Mutating a nanobody against a DUF3450 domain-containing protein

The target is a DUF3450 domain-containing protein from Gammaproteobacteria, possibly just one domain of it. All the complexes here are computer models, so the binding outcomes are predictions rather than measurements.

Target: MSESLFRAAMLKRSGWAVAGLLASSIAIAQSTATLTRAVNEQVGAEQAAQQTQSRVEQLDDETRQAVAEYRATIQETESLRRYNQQLEQTIKSQLEEMQTMQRQIGEIETTAREIVPFLQKMLATLEEFVKLDMPFLPEERAKRIQDLKDMMARADVAIAEKFRRIVEAYQVEMEYGRTLETYQGKVGDRTVDMLRVGRVALMYQTLDGAETGYWDVDKQDWVEDNDYRDAVAAGLKIARKQAAPDLLVVPVRAPKEAK

Starting nanobody: QVQLVESGGRLVQTGGSLRLSCAASGDTFSINSMGWFRQAPGKEREFVAAIRKYGDITYYADSVAGRFTISRDNAKNTVALQMNSLKPEDTAIYYCAASRLAASVLRYDYWGQGTQVTVSS

Computed backbone of the complex, before any changes:
Amino acid sequence: MSESLFRAAMLKRSGWAVAGLLASSIAIAQSTATLTRAVNEQVGAEQAAQQTQSRVEQLDDETRQAVAEYRATIQETESLRRYNQQLEQTIKSQLEEMQTMQRQIGEIETTAREIVPFLQKMLATLEEFVKLDMPFLPEERAKRIQDLKDMMARADVAIAEKFRRIVEAYQVEMEYGRTLETYQGKVGDRTVDMLRVGRVALMYQTLDGAETGYWDVDKQDWVEDNDYRDAVAAGLKIARKQAAPDLLVVPVRAPKEAK
Amino acid sequence: QVQLVESGGRLVQTGGSLRLSCAASGDTFSINSMGWFRQAPGKEREFVAAIRKYGDITYYADSVAGRFTISRDNAKNTVALQMNSLKPEDTAIYYCAASRLAASVLRYDYWGQGTQVTVSS
């Protein structure tokens, strides 16, 4: 579902991939003539031939621009995906190491001296990961990390509990990469509807629907692009249904709900 | 483990107001989202409202948006649902729910026993 929204946005830009593959003037002219015939069936075919040549030149220029934009978007998407994959592998490896350490906690004295510094390093890594990530839910994610830092100083929280809470925070962060979400956030001073697609895309639409844009990782800034208006609006509708589900996480399986 | 206890359900007249409360106890640090669901007789349980742990992001079902307000007091580990302009269609058992996963409001790990709200004509 999130792939379909992302593909819809890319397909608006990537319509030029098909046109960019057209190497012969005959194929380009034939494409234009088919489009023209569908729209203006009553116009004579001979007059369309001259208009087809001018249309082909315009489409070729538009196609070159669209291919350049598509390639840039693909490279940005691939860079973000590789970065996400590297961070996810690091987090997964750290989770596996933490599980191993939990099995070893039965040797309490030695393990305690080594686990506390490791947990502090895990929190620092998580904080840096959030700082480098797209700026979704910035207050919530920072406060979660701060709560864990405050917890580390508490003597009334056992080391095993500190460990469990840090693992849960890592799991929350990993799930962001696999979910679609909407919420009201801010772009500048404006309140907007945010759409997060995993860790791949962060997009916004103003509440009146007049402005649509996205977070550009290379610019480290928001970019307005109303070409995505319909795609983002559709994605917001889908995400709202997931946030208010008709199904699924029915923990009818919850003990107190046995009926 | 987390226990959720709802309170405040009662009979009210159409157009009236009612405030539900839910108290969480136990391992409340692990809770990242809390919400309300409701189930009318013969119907499936449906989402009503949710709020994230840090209180600045809320979600509402279309059927209650503008009429209901969810709020959370992290110091008391409580969540409340202020219900205004009540309609007979709001008659249901209201369940408090809590999730450990902030990224998904679709998955709730803990549930209360429910409190009955009845809206008379």

Numbering runs straight along each chain, with no antibody scheme. The binder ends at 121, so every higher-numbered residue below is the target's.

The starting design sits mostly against helices. In CDR1, Asp27 forms a salt bridge with Arg164, Phe29 rests on Asp147, Leu148 and Arg165, and Asn32 hydrogen-bonds to Arg144. CDR2 stretches from the Glu140 helix to the strand carrying Glu181 and Tyr183. CDR3 covers Val172, Glu175 and Tyr176 and reaches the loop at Pro245, as does framework Phe47. This is the first working design, and each new design is built from and compared with whichever is current.

Design 1. D27Y/R52K/L106R changes the aspartate paired with Arg164, the arginine bridging Glu140 and Glu181, and the leucine on Ala243 and Pro245. This form is predicted to grip the target far less tightly. No reliable pose emerges. Losing the Arg164 bridge or putting charge against a nonpolar loop could be responsible.

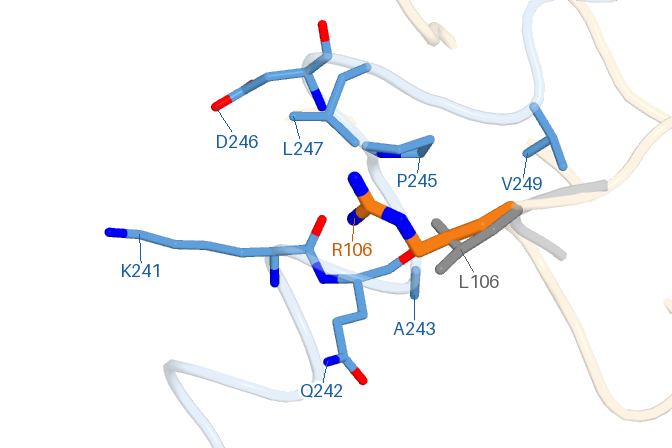
L106R, overlaid on the earlier pose, near Ala243 and Pro245, with the old side chain gray, the new one orange and target residues blue. In every panel, a dashed line is a polar contact in that particular model; only those that persist from model to model count as bonds in the text.

Design 2. Y54R/L101V/V105F alters Tyr54, which lies on Glu140, Lys143 and Arg144 and hydrogen-bonds to Asp147, along with Leu101 on Val172 and the mostly free Val105. Following these mutations, the binder is expected to bind much more weakly. Its placement is uncertain, but an arginine beside Lys143 and Arg144 plausibly meets repulsion.

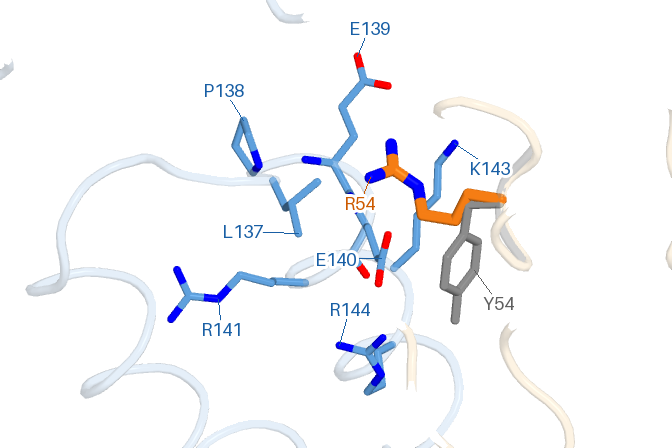
Y54R, overlaid on the earlier pose, beside Glu140, Lys143 and Arg144.

Design 3. I57M/A103E replaces the isoleucine on Tyr183 and the alanine against Glu175 and Tyr176. Introducing the pair will sharply lower binding, the model predicts. There is no trustworthy pose to inspect, though a carboxylate next to Glu175 is a natural suspect.

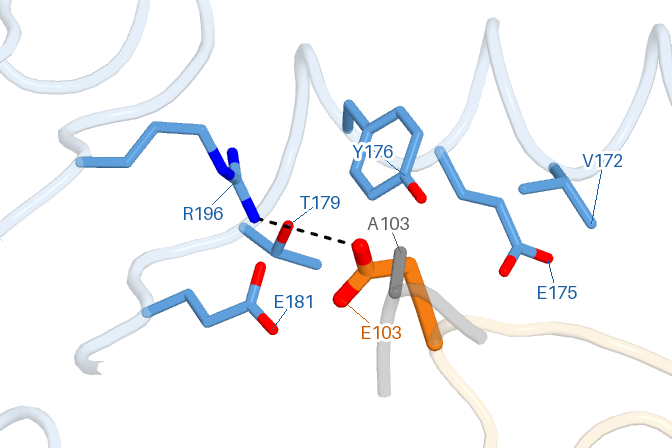
A103E among Glu175, Tyr176 and Glu181.

Design 4. R52S/R107S removes the arginine bridging Glu140 and Glu181 and another that grazes Glu175. With these mutations, the complex is predicted to form far less readily. The model cannot place the binder with confidence. Serine is short and neutral, so probably cannot span the two glutamates.

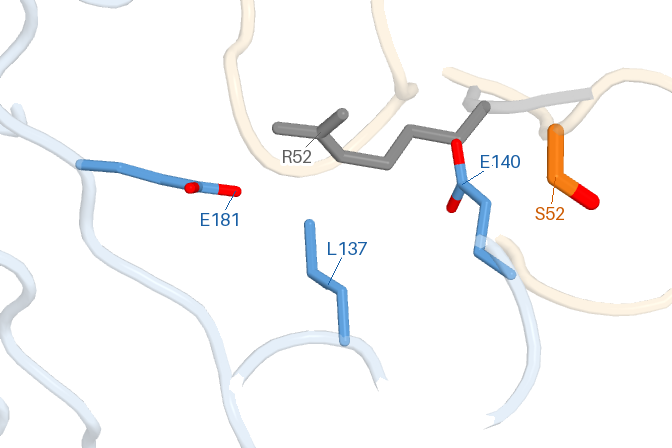
R52S near Glu140 and Glu181.

Design 5. I57E/R107S combines the same loss near Glu175 with an acid in place of the isoleucine on Tyr183. The computed outcome is negative for binding. The pose shifts, with Glu57 still on Tyr183, where charge may suit the ring poorly. R107S appears here without a collapse, which points to R52S in design 4.

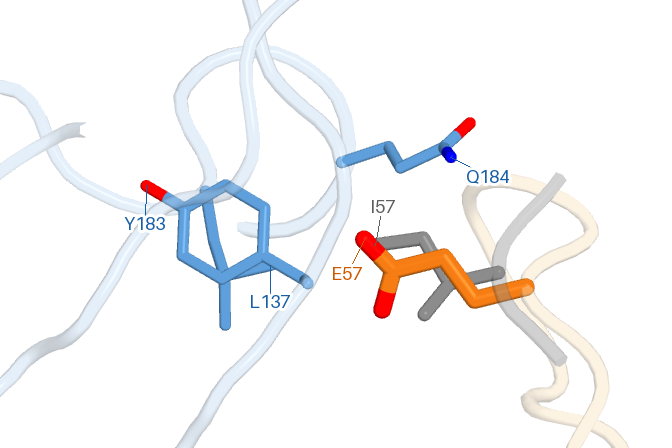
I57E beside Leu137 and Tyr183.

Design 6. I57M/R100H/L106W changes Ile57 on Tyr183, Arg100 at the fringe of Glu168 and Val172, and Leu106 on Ala243 and Pro245. This form is predicted to grip about as tightly. In a shifted pose, Met57 adds Leu137, Trp106 keeps only Ala243, and Ser30 gains hydrogen bonds to Arg164 and Glu168. Methionine seems acceptable at 57, implicating A103E in design 3.

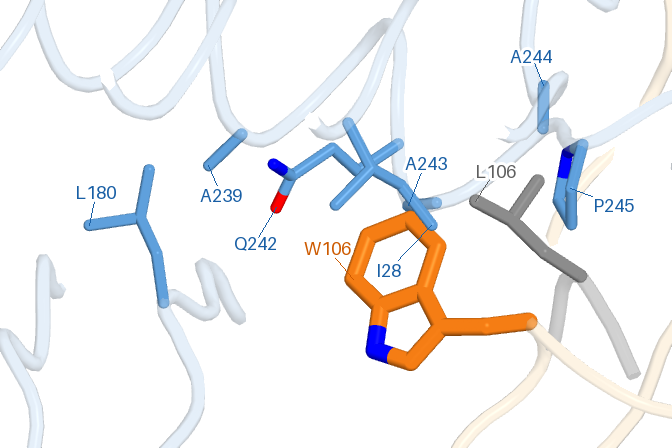
L106W near Ala243 and Pro245, with the old binder overlaid on the new pose.

Design 7. N32Q/A102P lengthens the asparagine bonded to Arg144 and replaces an alanine that only brushes Glu140, Arg144, Val172, Tyr176 and Glu181. Following this, predicted binding is stronger. The binder resettles: Gln32 keeps the hydrogen bond and reaches Val172, while Pro102 nestles against Val172 and Tyr176, although Ala103 loses its packing. Better coverage of this nonpolar patch, perhaps with a stiffer CDR3, is the likely reason. This becomes the working design.

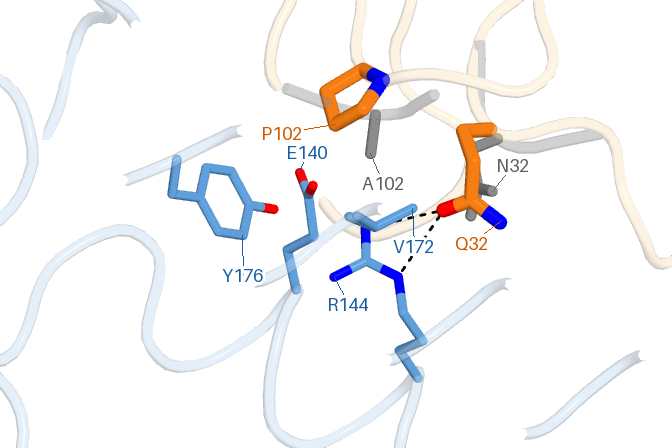
A102P and N32Q with Arg144, Val172 and Tyr176.

Design 8. G55S/L101F/L106I changes Gly55, which has no lasting contact, Leu101, now on Glu175, and Leu106, now on Gln242 and Pro245. Introducing these is expected to raise binding. Ser55 sits against Glu140 and hydrogen-bonds to it, Phe101 stays on Glu175, Ile106 only skims the loop, and Gln32 gains packing on Arg144. The new hydrogen bond is an appealing explanation, but no mutation is isolated. All three carry forward into the working design.

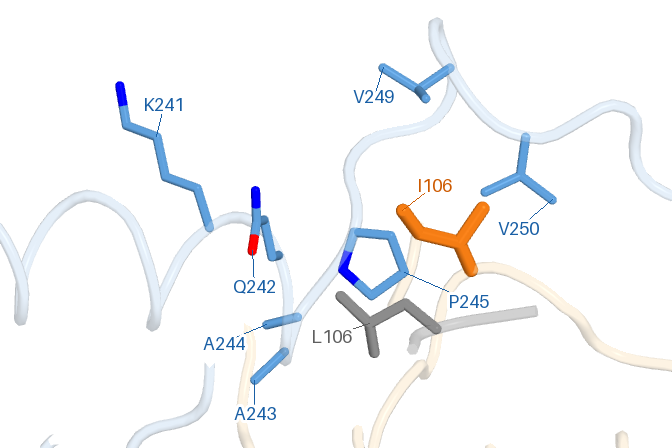
L106I near Pro245 and Val249.

Design 9. S30N/Y59H/I106L alters Ser30, lightly touching Arg164 and Glu168, Tyr59, bonded to the Thr182 backbone and resting on Ala243, and Ile106, skimming Pro245 and Val249. The modelled complex forms about as readily. Asn30 hydrogen-bonds to Glu168 and Phe101 gains Gln171 and Val172, while His59 keeps only Ala243. Gains and losses may cancel, and the working design stands.

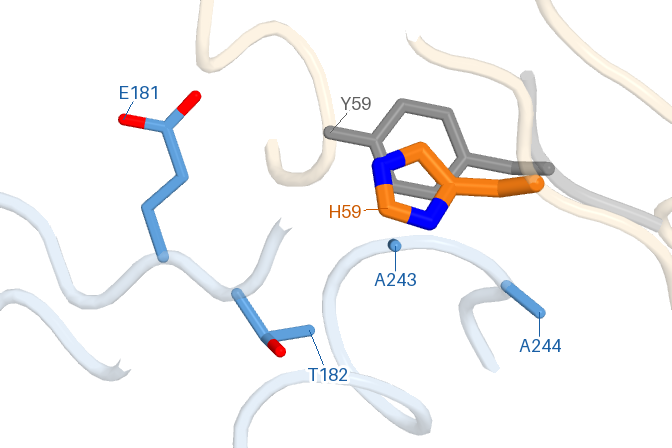
Y59H near Thr182 and Ala243.

Design 10. S30R/A103L/S104Y enlarges Ser30 near Arg164 and Glu168, Ala103, back on Tyr176 in the working design, and the unengaged Ser104. The computed result is negative for binding. Arg30 pairs with Glu168 but crowds the like-charged Arg164. Leu103 loses Tyr176, Tyr104 merely brushes Gln242, and Ser55 stops packing on Glu140. The new salt bridge apparently cannot offset all that.

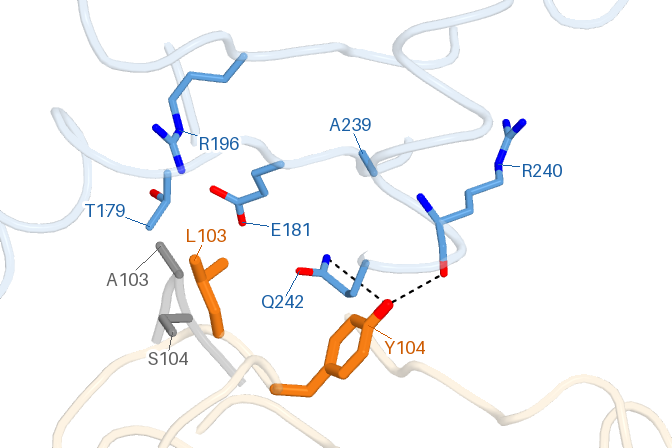
S104Y and A103L near Thr179, Glu181 and Gln242, with the old binder overlaid on the new pose.

Design 11. D27E/P102L replaces the aspartate paired with Arg164 and the proline on Val172 and Tyr176. This form is predicted to grip less tightly. The pose moves and neither new residue holds a contact. Both mutations preserve charge or hydrophobicity, so length and shape probably matter at one or both sites.

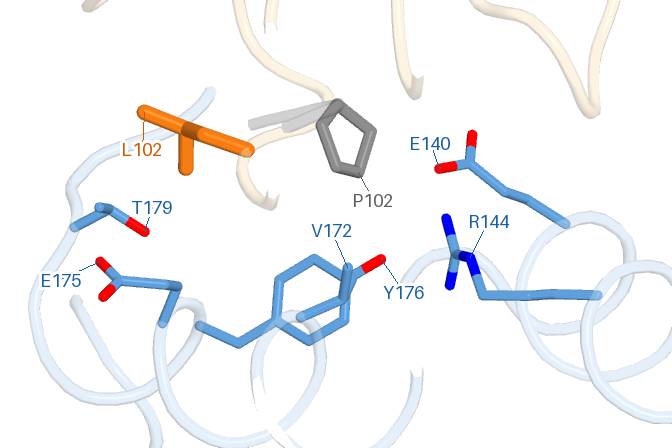
P102L near Val172 and Tyr176.

Design 12. S55G/F101M/P102F changes the residues on Glu140, on Glu175, and on Val172 and Tyr176, respectively. Following this, the binder is expected to bind far more weakly. In a shifted pose, Gly55 touches nothing steadily, Met101 lies on Gln171 and Phe102 on Glu175. As in design 11, a larger residue at 102 leaves the nonpolar patch, suggesting that proline fits it better.

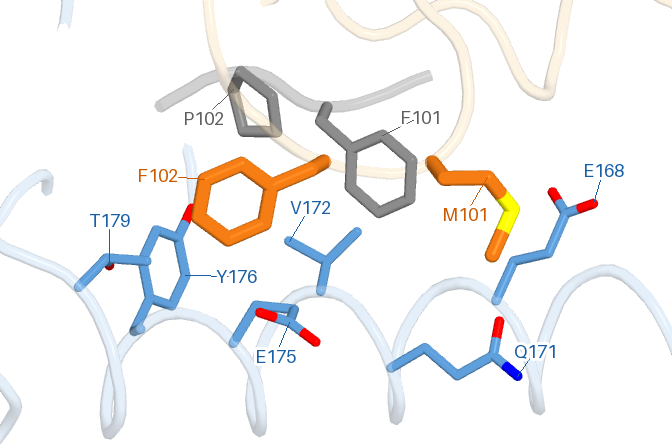
P102F and F101M near Gln171, Val172 and Glu175, with the old binder overlaid on the new pose.

Design 13. F29M/S55G/Y59G replaces the ring on Asp147, Leu148 and Arg165, the serine bonded to Glu140, and the tyrosine on Thr182 and Ala243. Introducing these is predicted to lower binding greatly. Met29 keeps only Arg165 and neither glycine engages. Asp27 gains a salt bridge to Arg165, but weakening three sites probably outweighs it.

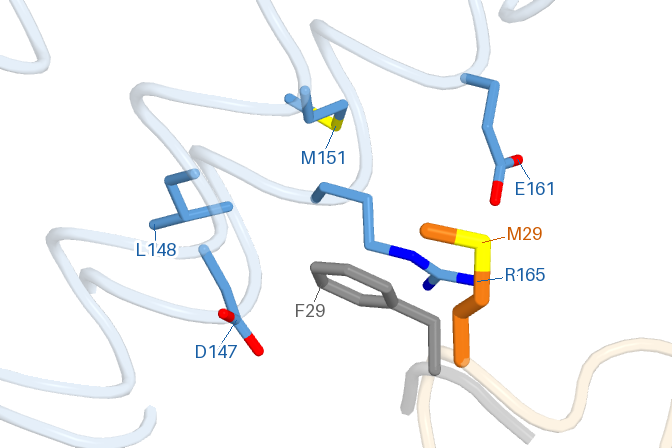
F29M near Asp147, Leu148 and Arg165.

Design 14. F29K/Q32E/R52H changes that same ring, the glutamine on Arg144 and Val172, and the arginine bridging Glu140 and Glu181. The complex is expected to form less readily. The pose shifts and Lys29 retains only Arg165. Glu32 pairs with Arg144 but lies near Glu140, while His52 trades its salt bridges for packing and a hydrogen bond. Lost aromatic packing and poorer charge matching likely outweigh CDR2's added hydrogen bonds.

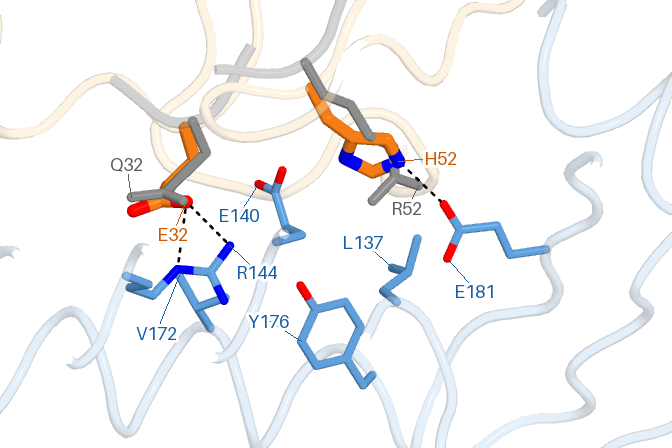
Q32E and R52H with Glu140, Arg144 and Glu181.

Design 15. Y54I/Y59R/V105D replaces the tyrosine bonded to Asp147, the tyrosine bonded to Thr182, and Val105, now on Ala243. The computed outcome is unfavorable for binding. In a shifted pose, Ile54 still lies along the helix but loses Asp147, Arg59 approaches the like-charged Lys241, and Asp105 leaves Ala243. Losing both tyrosine hydrogen bonds may contribute, as may the added charges.

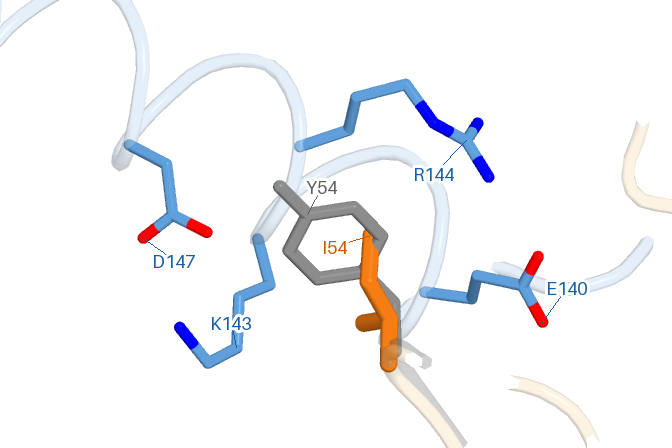
Y54I beside Glu140, Lys143, Arg144 and Asp147.

Design 16. A103H/I106L changes the alanine on Tyr176 and the isoleucine skimming Pro245 and Val249. This form is predicted to grip about as tightly. His103 hydrogen-bonds to the Leu180 backbone and rests on Glu181, apparently a fair trade for Tyr176, and Leu106 remains peripheral. Neither is kept.

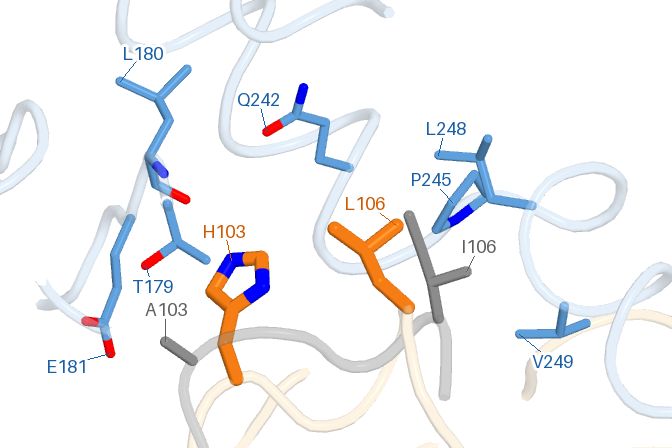
A103H and I106L near Leu180, Glu181 and Pro245.

Design 17. R52K/S55I/V105I alters the arginine between Glu140 and Glu181, the serine on Glu140, and the valine on Ala243. Following this, predicted binding is about as strong as before. Despite a shift, Lys52 keeps both salt bridges and Ile105 keeps Ala243. Ile55 moves onto Glu139, and Tyr54 gains a backbone hydrogen bond with Lys143. Positive charge seems to be what counts at 52, so design 1 more likely suffers from its other mutations.

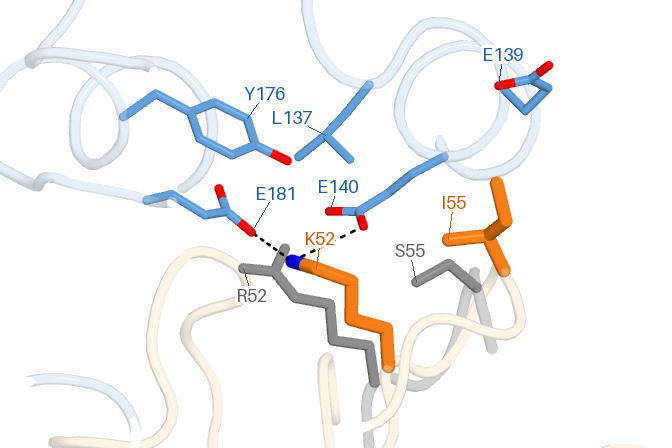
R52K and S55I with Glu139, Glu140 and Glu181.

The best overall is design 8, carrying N32Q/G55S/L101F/A102P/L106I. It is predicted to bind far better than the start, with a confidently modelled interface.

Final nanobody: QVQLVESGGRLVQTGGSLRLSCAASGDTFSIQSMGWFRQAPGKEREFVAAIRKYSDITYYADSVAGRFTISRDNAKNTVALQMNSLKPEDTAIYYCAASRFPASVIRYDYWGQGTQVTVSS

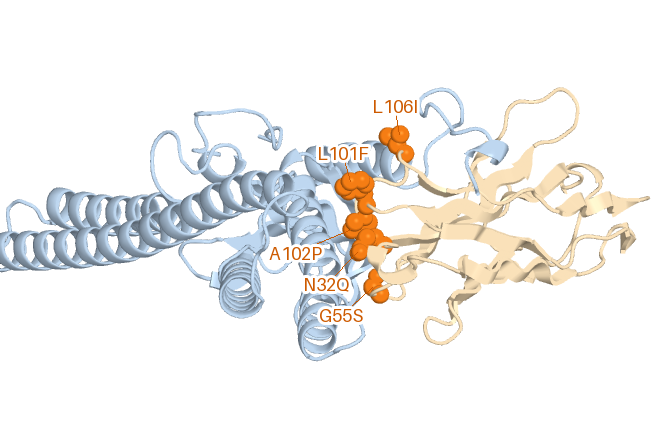
The whole final complex, with the target pale blue, the binder pale orange and the mutated side chains as orange spheres.

So what does this target want? With the caution that mutations always come in groups here, the predictions favor a long positive side chain at binder position 52, between Glu140 and Glu181, and aspartate at 27, facing Arg164. They favor phenylalanine at 29 over Leu148, tyrosine at 54 reaching Asp147, and glutamine at 32 with proline at 102 covering Arg144, Val172 and Tyr176. Position 57 suits a hydrophobic residue on Tyr183, and 59 a ring on Ala243. Serine at 55 and phenylalanine at 101 belong to the best design, though isoleucine at 55 is tolerated and 106 accepts several hydrophobic residues. The predictions argue against acids at 57 and 103, bulky replacements for Pro102, glycine at 55, and arginine at 30, 54 or 59, where the target already has positive charge nearby.